Nanobody mutations at a glyoxalase surface

The nanobody studied here covers a patch of glyoxalase built from beta strands and neighbouring loops, where aromatic side chains mix with polar and charged ones. All structures and outcomes below come from computer prediction, and none has been tested experimentally.

Target sequence: MSTDGIQGFCVETRNYGATAAFWRSFGFRAVLETDHGSGQWQHPAGGPYVFIVERHDGDPRTYPVLGVPDAAAFSPAREPDFAQPFTPQHWGVTQAFVRDPDGRYVSLEAPLPEGAGAGHGGHGGPSGASAHQGSGHHA

Starting binder sequence: QLQLVESGGGLVQAGGSLRLSCTASGSTDSMGWFRQGPGKEREFVAVISGSEGKTYYVDSVKGRFTISRDNAKNTLYLQMNSLKSEDTAVYYCAAKKLPRGPEMYWGKGTRVTVSS

Co-folded model of the target and the binder:
């Protein structure tokens, strides 16, 4: 198979603080929070994370995040409907979005390729492989 | 609907420098630059975080290009030094409005031509 299953969920909200309090009340704890209404929450018992993000336009959405071991080798059984090709992101992954048959978003996240670099340090950065654009991703 | 407007493209000799700008019509999370050379697919160039200044570059531009942003002006920059003929492309500004969100917004592009 081409994925590692569900790693987490992105949860949009009109009120970050209230939604964070909701997840905390079920035992989730923040592992990352920004000063502008987003954060990643994990349960100490394990399992998928919840990424909460404040959104003010439109109805809030929830969408799963699937792990992909290697974006360049990604070959699903059916050609997905890509809303966004794999694109390097500043939080250390390359990310794509696909739509399911009802138009719901599903996020795909893969590690950045080894040897891709930021302009600093020894950790990697985005590379051309994660920015390739095709009508249809390779099956 | 977030709008992005690039400027600063032009004709420059190899070895020269050019600075691109992109102004967003509202607040953004991450912003970045992509480019499409003649007969090529659009390719990633660089990305910068919304607030932390964290950056990533494609290998071919490391050490020559610097991405930066001024959040007070909603403006993204790309300083391009030591330009090569293979840097010739239309350069596109891109932004995400939401952290990790599905929507990518694109500018119309600005042309950079590097002559030998």
């Amino acid at each position: 198979m081409s994925t590692d299953g569900i790693q987490g969920f992105c949860v949009e909200t009109r009120n970050y603080g209230a939604t964070a309090a909701f997840w905390r009340s079920f035992g989730f704890r923040a592992v990352l929070e920004t000063d502008h209404g987003s954060g990643q929450w994990q349960h100490p018992a394990g399992g998928p994370y919840v990424f909460i993000v404040e959104r003010h336009d439109g109805d809030p959405r929830t969408y799963p995040v699937l792990g992909v071991p290697d974006a360049a080798a990604f070959s699903p059984a059916r050609e997905p409907d890509f809303a966004q090709p794999f694109t390097p992101q500043h939080w250390g992954v390359t990310q794509a979005f696909v739509r399911d048959p009802d138009g719901r978003y599903v996020s795909l996240e893969a590690p950045l390729p080894e040897g891709a670099g930021a302009g600093h340090g020894g950790h990697g950065g985005p590379s051309g492989a994660s920015a390739h654009q095709g009508s249809g991703h390779h099956a | 609907q977030l709008q992005l407007v690039e400027s600063g493209g032009g004709l420059v000799q190899a070895g020269g420098s050019l600075r691109l700008s992109c102004t967003a019509s509202g607040s953004t999370d991450s912003m970045g630059w992509f480019r499409q050379g003649p007969g090529k697919e659009r390719e990633f160039v660089a990305v910068i975080s919304g607030s932390e200044g964290k950056t990533y570059y494609v290998d071919s531009v490391k050490g020559r290009f610097t991405i930066s942003r001024d959040n007070a002006k909603n403006t993204l920059y790309l300083q391009m030094n030591s330009l090569k003929s293979e840097d010739t492309a239309v350069y596109y500004c891109a932004a995400k409005k939401l952290p990790r969100g599905p929507e990518m917004y694109w500018g119309k592009g600005t042309r950079v031509t590097v002559s030998s």

Numbering runs sequentially along each chain and follows no antibody scheme. CDR2 and CDR3 are the binder's second and third recognition loops. Each variant is built on and compared with the baseline, the best design so far.

1. Problem: The binder's Ser49, in CDR2, grazes target His90, while Tyr56, just past that loop, rests on target His90, Leu112 and Ala118. Weaker or stronger: the binder with S49N+Y56Q? Solution: Neither, by prediction, so the baseline stays. Both new residues contact His90. Gln56 hydrogen-bonds to its backbone and keeps Ala118 but loses Leu112, so polar gains may offset lost packing.

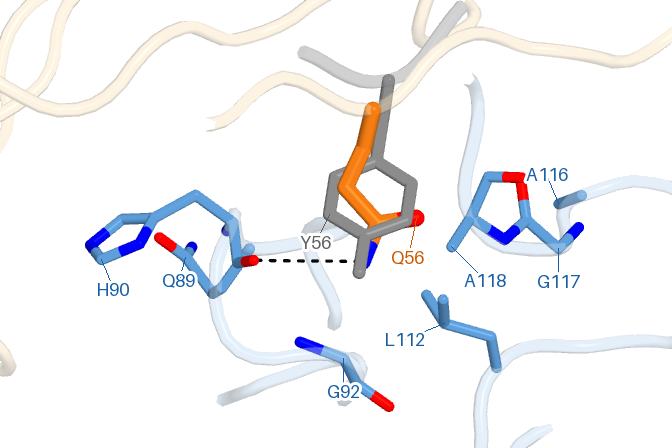
Y56Q near target His90, Leu112 and Ala118, with the old side chain gray, the new one orange and target residues blue. Here and below, any dashes link polar atoms that lie close in one sampled model; the text follows the consensus of the predictions, so the two can differ.

2. Problem: Consider S51L, at a CDR2 serine that only brushes target His36. Does it raise, lower or preserve binding? Solution: It preserves predicted binding, and the baseline stands. Leu51 packs against His36, and a shifted pose brings binder Tyr56 onto target Ala116, apparently to little benefit.

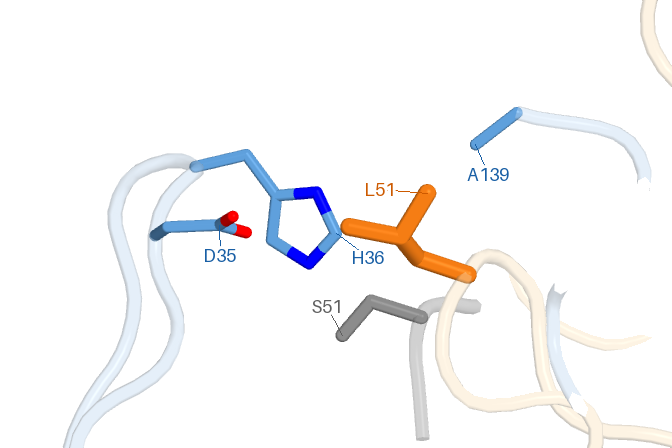
S51L beside target Asp35 and His36.

3. Problem: Glu103 in the binder's CDR3 forms a salt bridge with target Arg61. Would E103Q strengthen the binder's grip? Solution: No, the predicted grip is far weaker, and the mutation is dropped. The variant cannot be placed reliably on the target, so its contacts are unknown. Glutamine has nearly glutamate's shape but no charge, which suggests that the attraction to Arg61 matters.

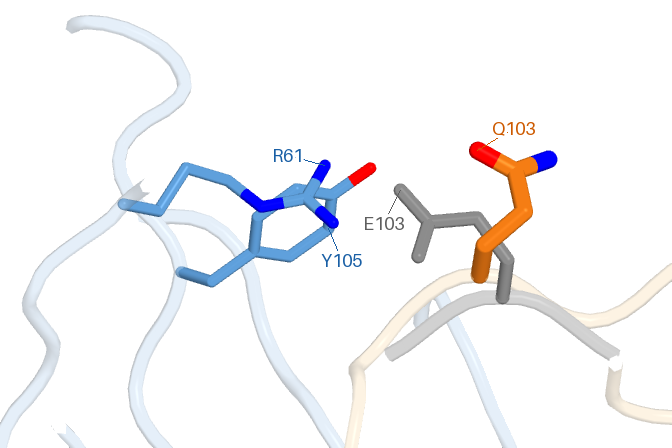
E103Q with target Arg61 and Tyr105.

4. Problem: Gly101 in CDR3 makes only glancing contact with target Tyr63, Gln84, Gln95 and Phe97. Weaker or stronger: the binder with G101T? Solution: Stronger, as modelled, and G101T enters the baseline. Thr101 itself touches the target only lightly, but the pose moves. Binder Phe34 gains target Pro85, and binder Val47 and Tyr56 gain target Pro88, while binder Pro99 leaves target Ser38, Phe51 and Val53. Replacing flexible glycine with a branched residue may steady the loop in this arrangement.

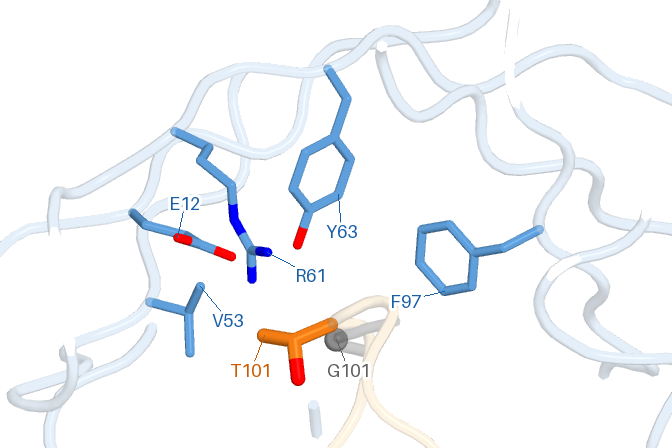
G101T among target Glu12, Val53, Arg61, Tyr63 and Phe97.

5. Problem: Consider Y56T, where the binder's tyrosine now lies against target Pro88 and Leu112. Does it raise, lower or preserve binding? Solution: It lowers predicted binding, so Tyr56 stays. Thr56 reaches only target Gly117, and the binder's Phe34 and Val47 lose their new proline contacts. Threonine is probably too short to cover the nonpolar patch that the ring spans.

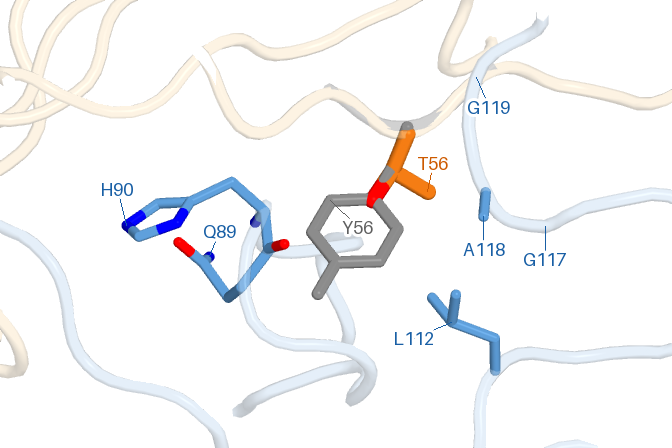
Y56T near target Leu112 and Gly117, with the old binder laid onto the new pose.

6. Problem: In the current baseline, binder Ser51 has no consistent target partner. Would S51L strengthen the grip here? Solution: Yes, it strengthens predicted binding and is carried forward. Leu51 merely skims target His36, but in the altered pose binder Ser49 hydrogen-bonds to target Gln89 and binder Val47 meets target Thr87. The benefit seems indirect and dependent on context, since the same mutation is neutral without G101T.

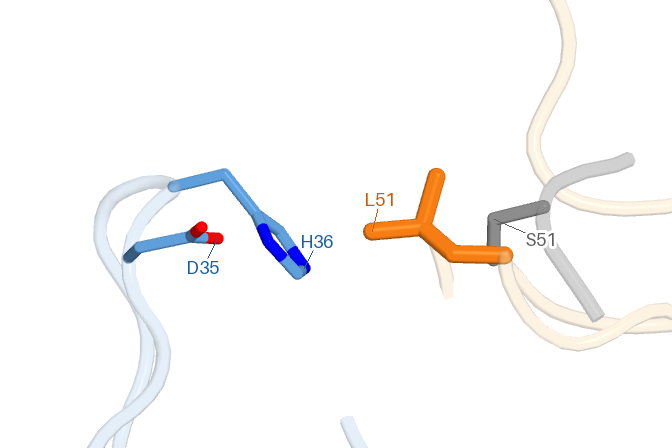
S51L near target Asp35 and His36.

7. Problem: The binder's Thr101 now sits against target Glu12 and Val53. Weaker or stronger: the binder with T101N? Solution: Far weaker in the prediction, so Thr101 remains. Asn101 hydrogen-bonds to Glu12 but leaves Val53, and binder Ser49 loses its bonds to target Gln89 and His90. Threonine's branched shape and methyl group may suit this spot better than a polar amide.

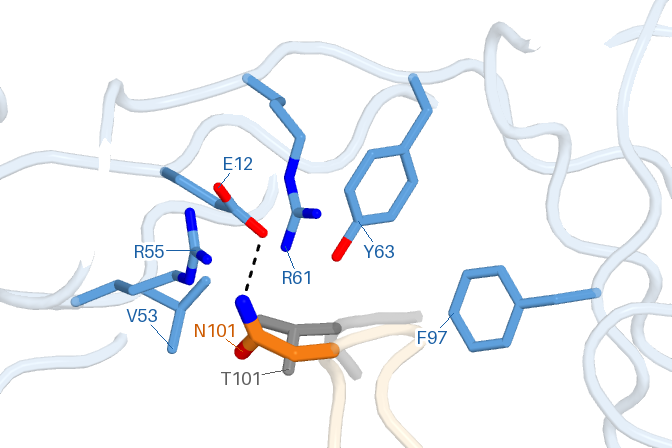
T101N with target Glu12, Val53 and Arg61.

8. Problem: Consider R100H+P102Y in CDR3. Arg100 lies against target Phe51 and Trp91, its backbone bonded to target Tyr63, while Pro102 nestles among target Arg61, Tyr63, Phe97 and Tyr105. Does the pair raise, lower or preserve binding? Solution: It sharply lowers predicted binding and is discarded. Both replacements keep those partners and add hydrogen bonds, but binder Ser49 loses its bonds to target Gln89 and His90. The rings may push the binder out of position, though neither mutation can be blamed alone.

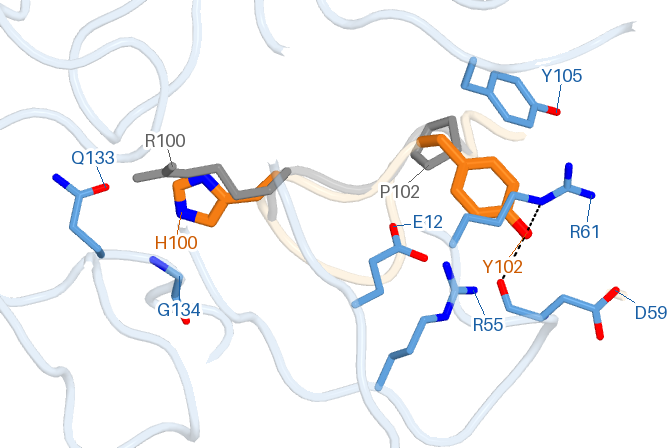
R100H+P102Y with target Glu12, Asp59, Arg61 and Tyr105.

9. Problem: Gly53 in CDR2 scarcely reaches target His120, and binder Pro102 occupies its largely aromatic niche. Would G53E+P102L strengthen the grip? Solution: No, it greatly weakens the modelled grip, and the baseline holds. Glu53 finds no lasting partner, Leu102 loses target Tyr63, and binder Phe34 and Val47 come away from target Pro85, Thr87 and Pro88. Losing proline's rigidity is a plausible cause, but Glu53 may contribute.

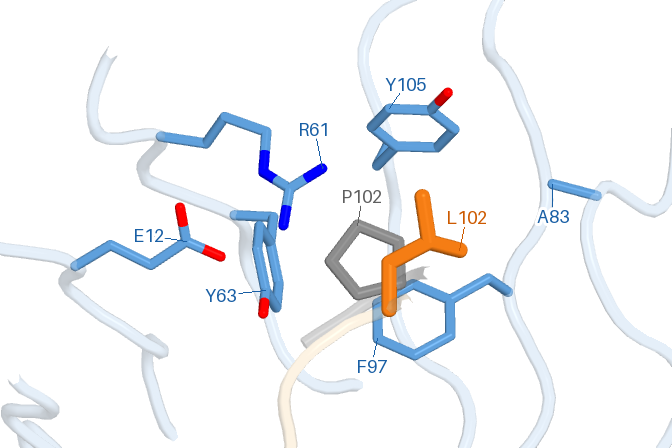
P102L among target Arg61, Tyr63, Phe97 and Tyr105.

10. Problem: Binder Glu103 now forms salt bridges with target Arg55 and Arg61. Weaker or stronger: the binder with E103D? Solution: Neither, as computed, leaving the baseline unchanged. Asp103 keeps both bridges, although it sits near the like charge of target Glu12. Set beside E103Q, this suggests that charge matters more here than side-chain length.

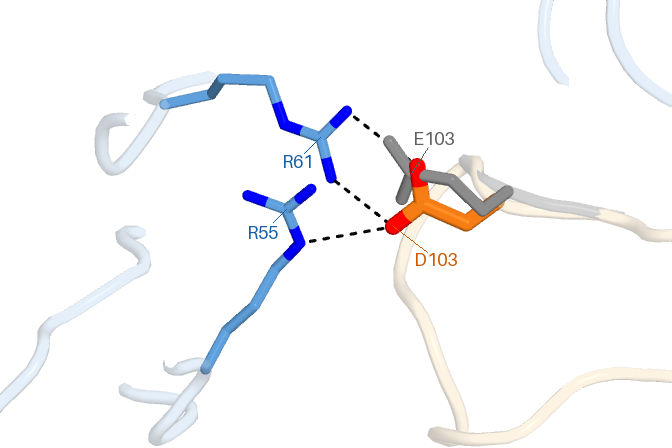
E103D with target Arg55 and Arg61.

11. Problem: Consider S49A+E103D. Binder Ser49 hydrogen-bonds to target Gln89 and the His90 backbone, while Glu103 pairs with the target arginines. Does the combination raise, lower or preserve binding? Solution: It preserves predicted binding and is not adopted. Asp103 retains the salt bridges, and Ala49 still rests on Gln89 and His90 without bonding to them. The serine's bonds thus look dispensable, so their loss alone is unlikely to explain variants 7 and 8.

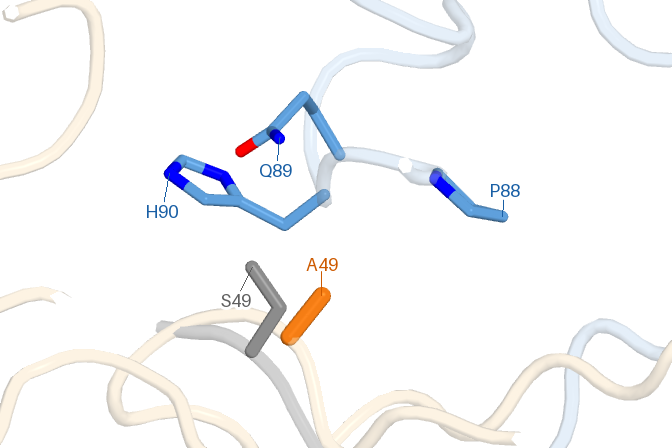
S49A beside target Pro88, Gln89 and His90.

12. Problem: Lys96, early in CDR3, hydrogen-bonds to target Gln84, and binder Glu103 bridges target Arg55 and Arg61. Would K96T+E103D strengthen the grip? Solution: Yes, predicted binding is stronger, and both mutations join the baseline. Thr96 hardly contacts Gln84, which now bonds to the backbone of binder Thr101. Asp103 keeps its bridges, and binder Lys97 gains one to target Asp57. Since E103D alone is neutral and also yields that new bridge, K96T appears to make the difference, alone or together with Asp103, perhaps by making room around Gln84.

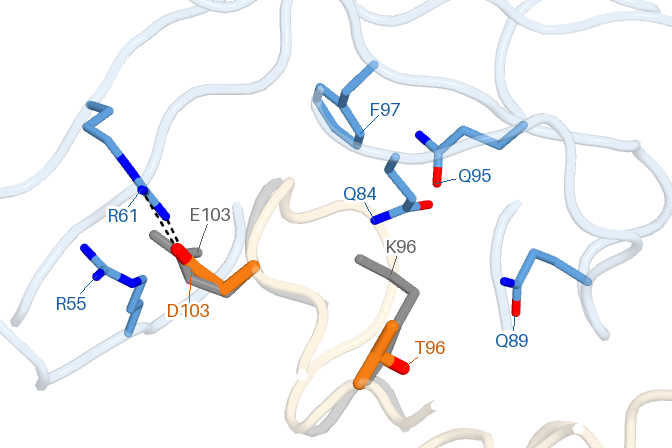
K96T+E103D with target Arg55, Arg61 and Gln84.

13. Problem: Binder Pro102 contacts target Arg61, Tyr63, Phe97 and Tyr105, and its backbone bonds to target Gln84. Weaker or stronger: the binder with P102M? Solution: Weaker, by prediction, so proline stays. Met102 keeps Phe97 and Tyr105, but its backbone bonds to Arg61 and Tyr63 instead, and binder Asp103 loses its bridge to Arg61. Proline probably holds the loop in a shape that serves its neighbours.

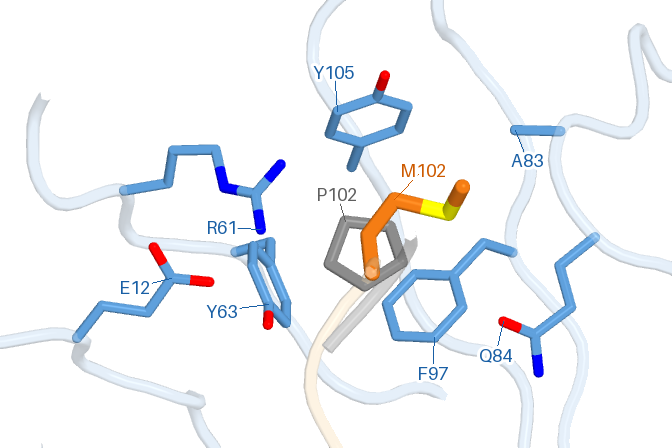
P102M among target Arg61, Tyr63, Gln84, Phe97 and Tyr105.

14. Problem: Consider T55Y+R100Y. Thr55, at the end of CDR2, brushes target Gly117 through Gly119, while binder Arg100 engages target Phe51, Trp91 and Tyr63. Does the pair raise, lower or preserve binding? Solution: It lowers predicted binding and is set aside. Tyr55 spreads along target Gly119 through Gly122, and Tyr100 adds hydrogen bonds to target Glu109 and His137. Binder Lys97 loses its bridge to target Asp57, but the contacts do not clearly explain the decline or single out either mutation.

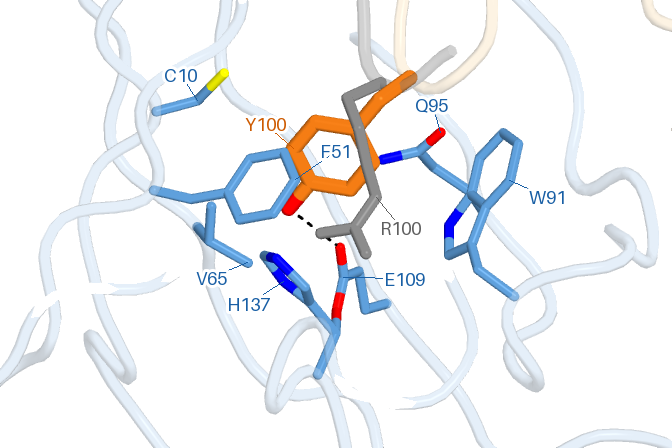
R100Y with target Phe51, Trp91, Glu109 and His137.

15. Problem: In CDR3, Pro99 leans on target Trp91, and Met104 on target Gln84 and Pro85. Would P99Y+M104S strengthen the grip? Solution: No, the expected grip is much weaker, and the baseline is kept. Tyr99 adds target Ser38, Phe51 and His90, while Ser104 trades its packing for a bond to the backbone of target Ala83. Binder Arg100 and Thr101 lose their backbone bonds to target Tyr63 and Gln84. Loop distortion, lost methionine packing or both could be responsible.

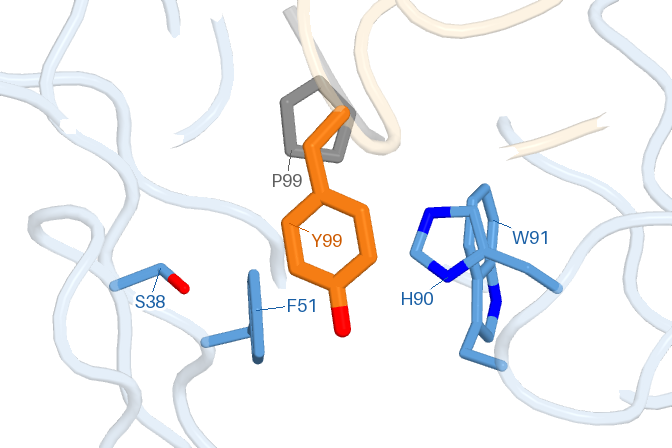
P99Y among target Ser38, Phe51, His90 and Trp91.

16. Problem: Leu98 in CDR3 rests against target Arg55. Weaker or stronger: the binder with L98V? Solution: Neither, in the prediction, so leucine remains. Val98 still meets Arg55, and binder Thr101 gains contact with target Glu12 as the pose adjusts. A smaller nonpolar side chain seems sufficient here.

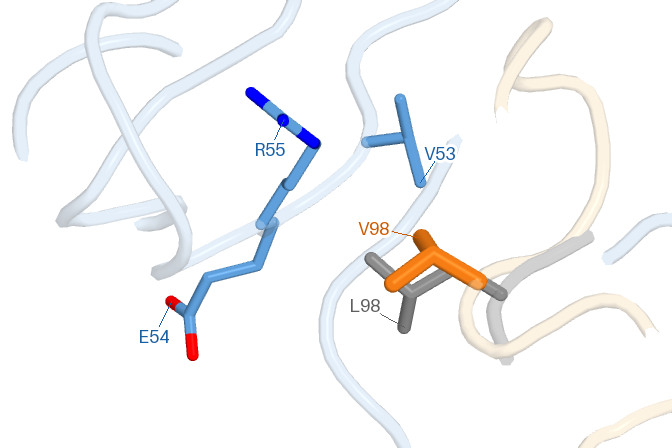
L98V beside target Val53, Glu54 and Arg55.

17. Problem: Consider P99W, at the binder proline that touches target Trp91. Does it raise, lower or preserve binding? Solution: It lowers predicted binding steeply and is rejected. Trp99 keeps Trp91, reaches target Thr34, His36 and His138, and hydrogen-bonds to target His90. However, binder Val47 leaves target Thr87, and binder Thr101 loses its bond to target Gln84. Added bulk and lost rigidity probably cost more than the new contacts return.

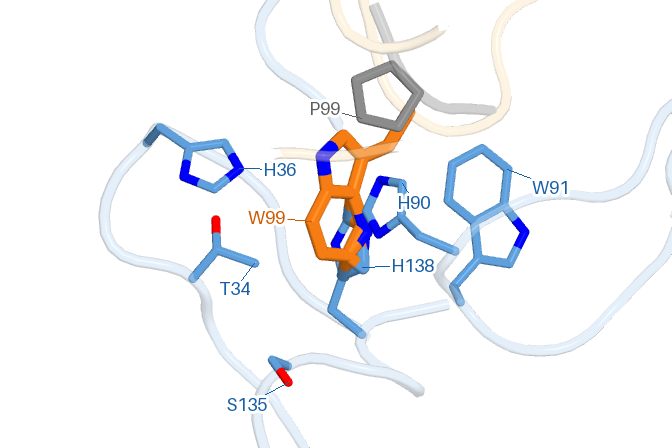
P99W with target Thr34, His36, His90 and Trp91.

The best design overall is variant 12, which carries S51L+K96T+G101T+E103D. It is predicted to bind far better than the start, and its interface is modelled with confidence.

Final binder sequence: QLQLVESGGGLVQAGGSLRLSCTASGSTDSMGWFRQGPGKEREFVAVISGLEGKTYYVDSVKGRFTISRDNAKNTLYLQMNSLKSEDTAVYYCAATKLPRTPDMYWGKGTRVTVSS

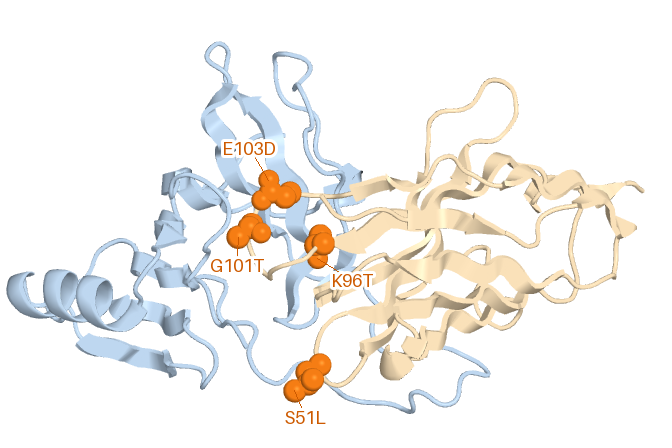
The whole final complex, with the target pale blue, the binder pale orange and the side chains that differ from the start as orange spheres.

The predictions favor a binder whose CDR3 keeps its shape against the target's aromatic residues. That means proline at binder position 99 against target Trp91, arginine at 100 along target Phe51 and Trp91, threonine at 101 beside target Val53, and proline at 102 among target Tyr63, Phe97 and Tyr105. Position 103 calls for an acid, short or long, facing target Arg55 and Arg61. Threonine is favored at 96 alongside Asp103, and either leucine or valine serves at 98. Binder Met104 covers target Gln84 and Pro85, though its role is never tested alone.

Outside CDR3, the favored pose sets binder Phe34, Phe44, Val47 and Tyr56 against the target stretch from Pro85 to Gln89. Leucine at binder position 51 helps once Thr101 is present, and position 49 tolerates losing its hydroxyl. The predictions argue against neutralizing 103, shortening 56 to threonine, placing asparagine at 101, or exchanging either CDR3 proline for a larger residue, even when the exchange adds contacts.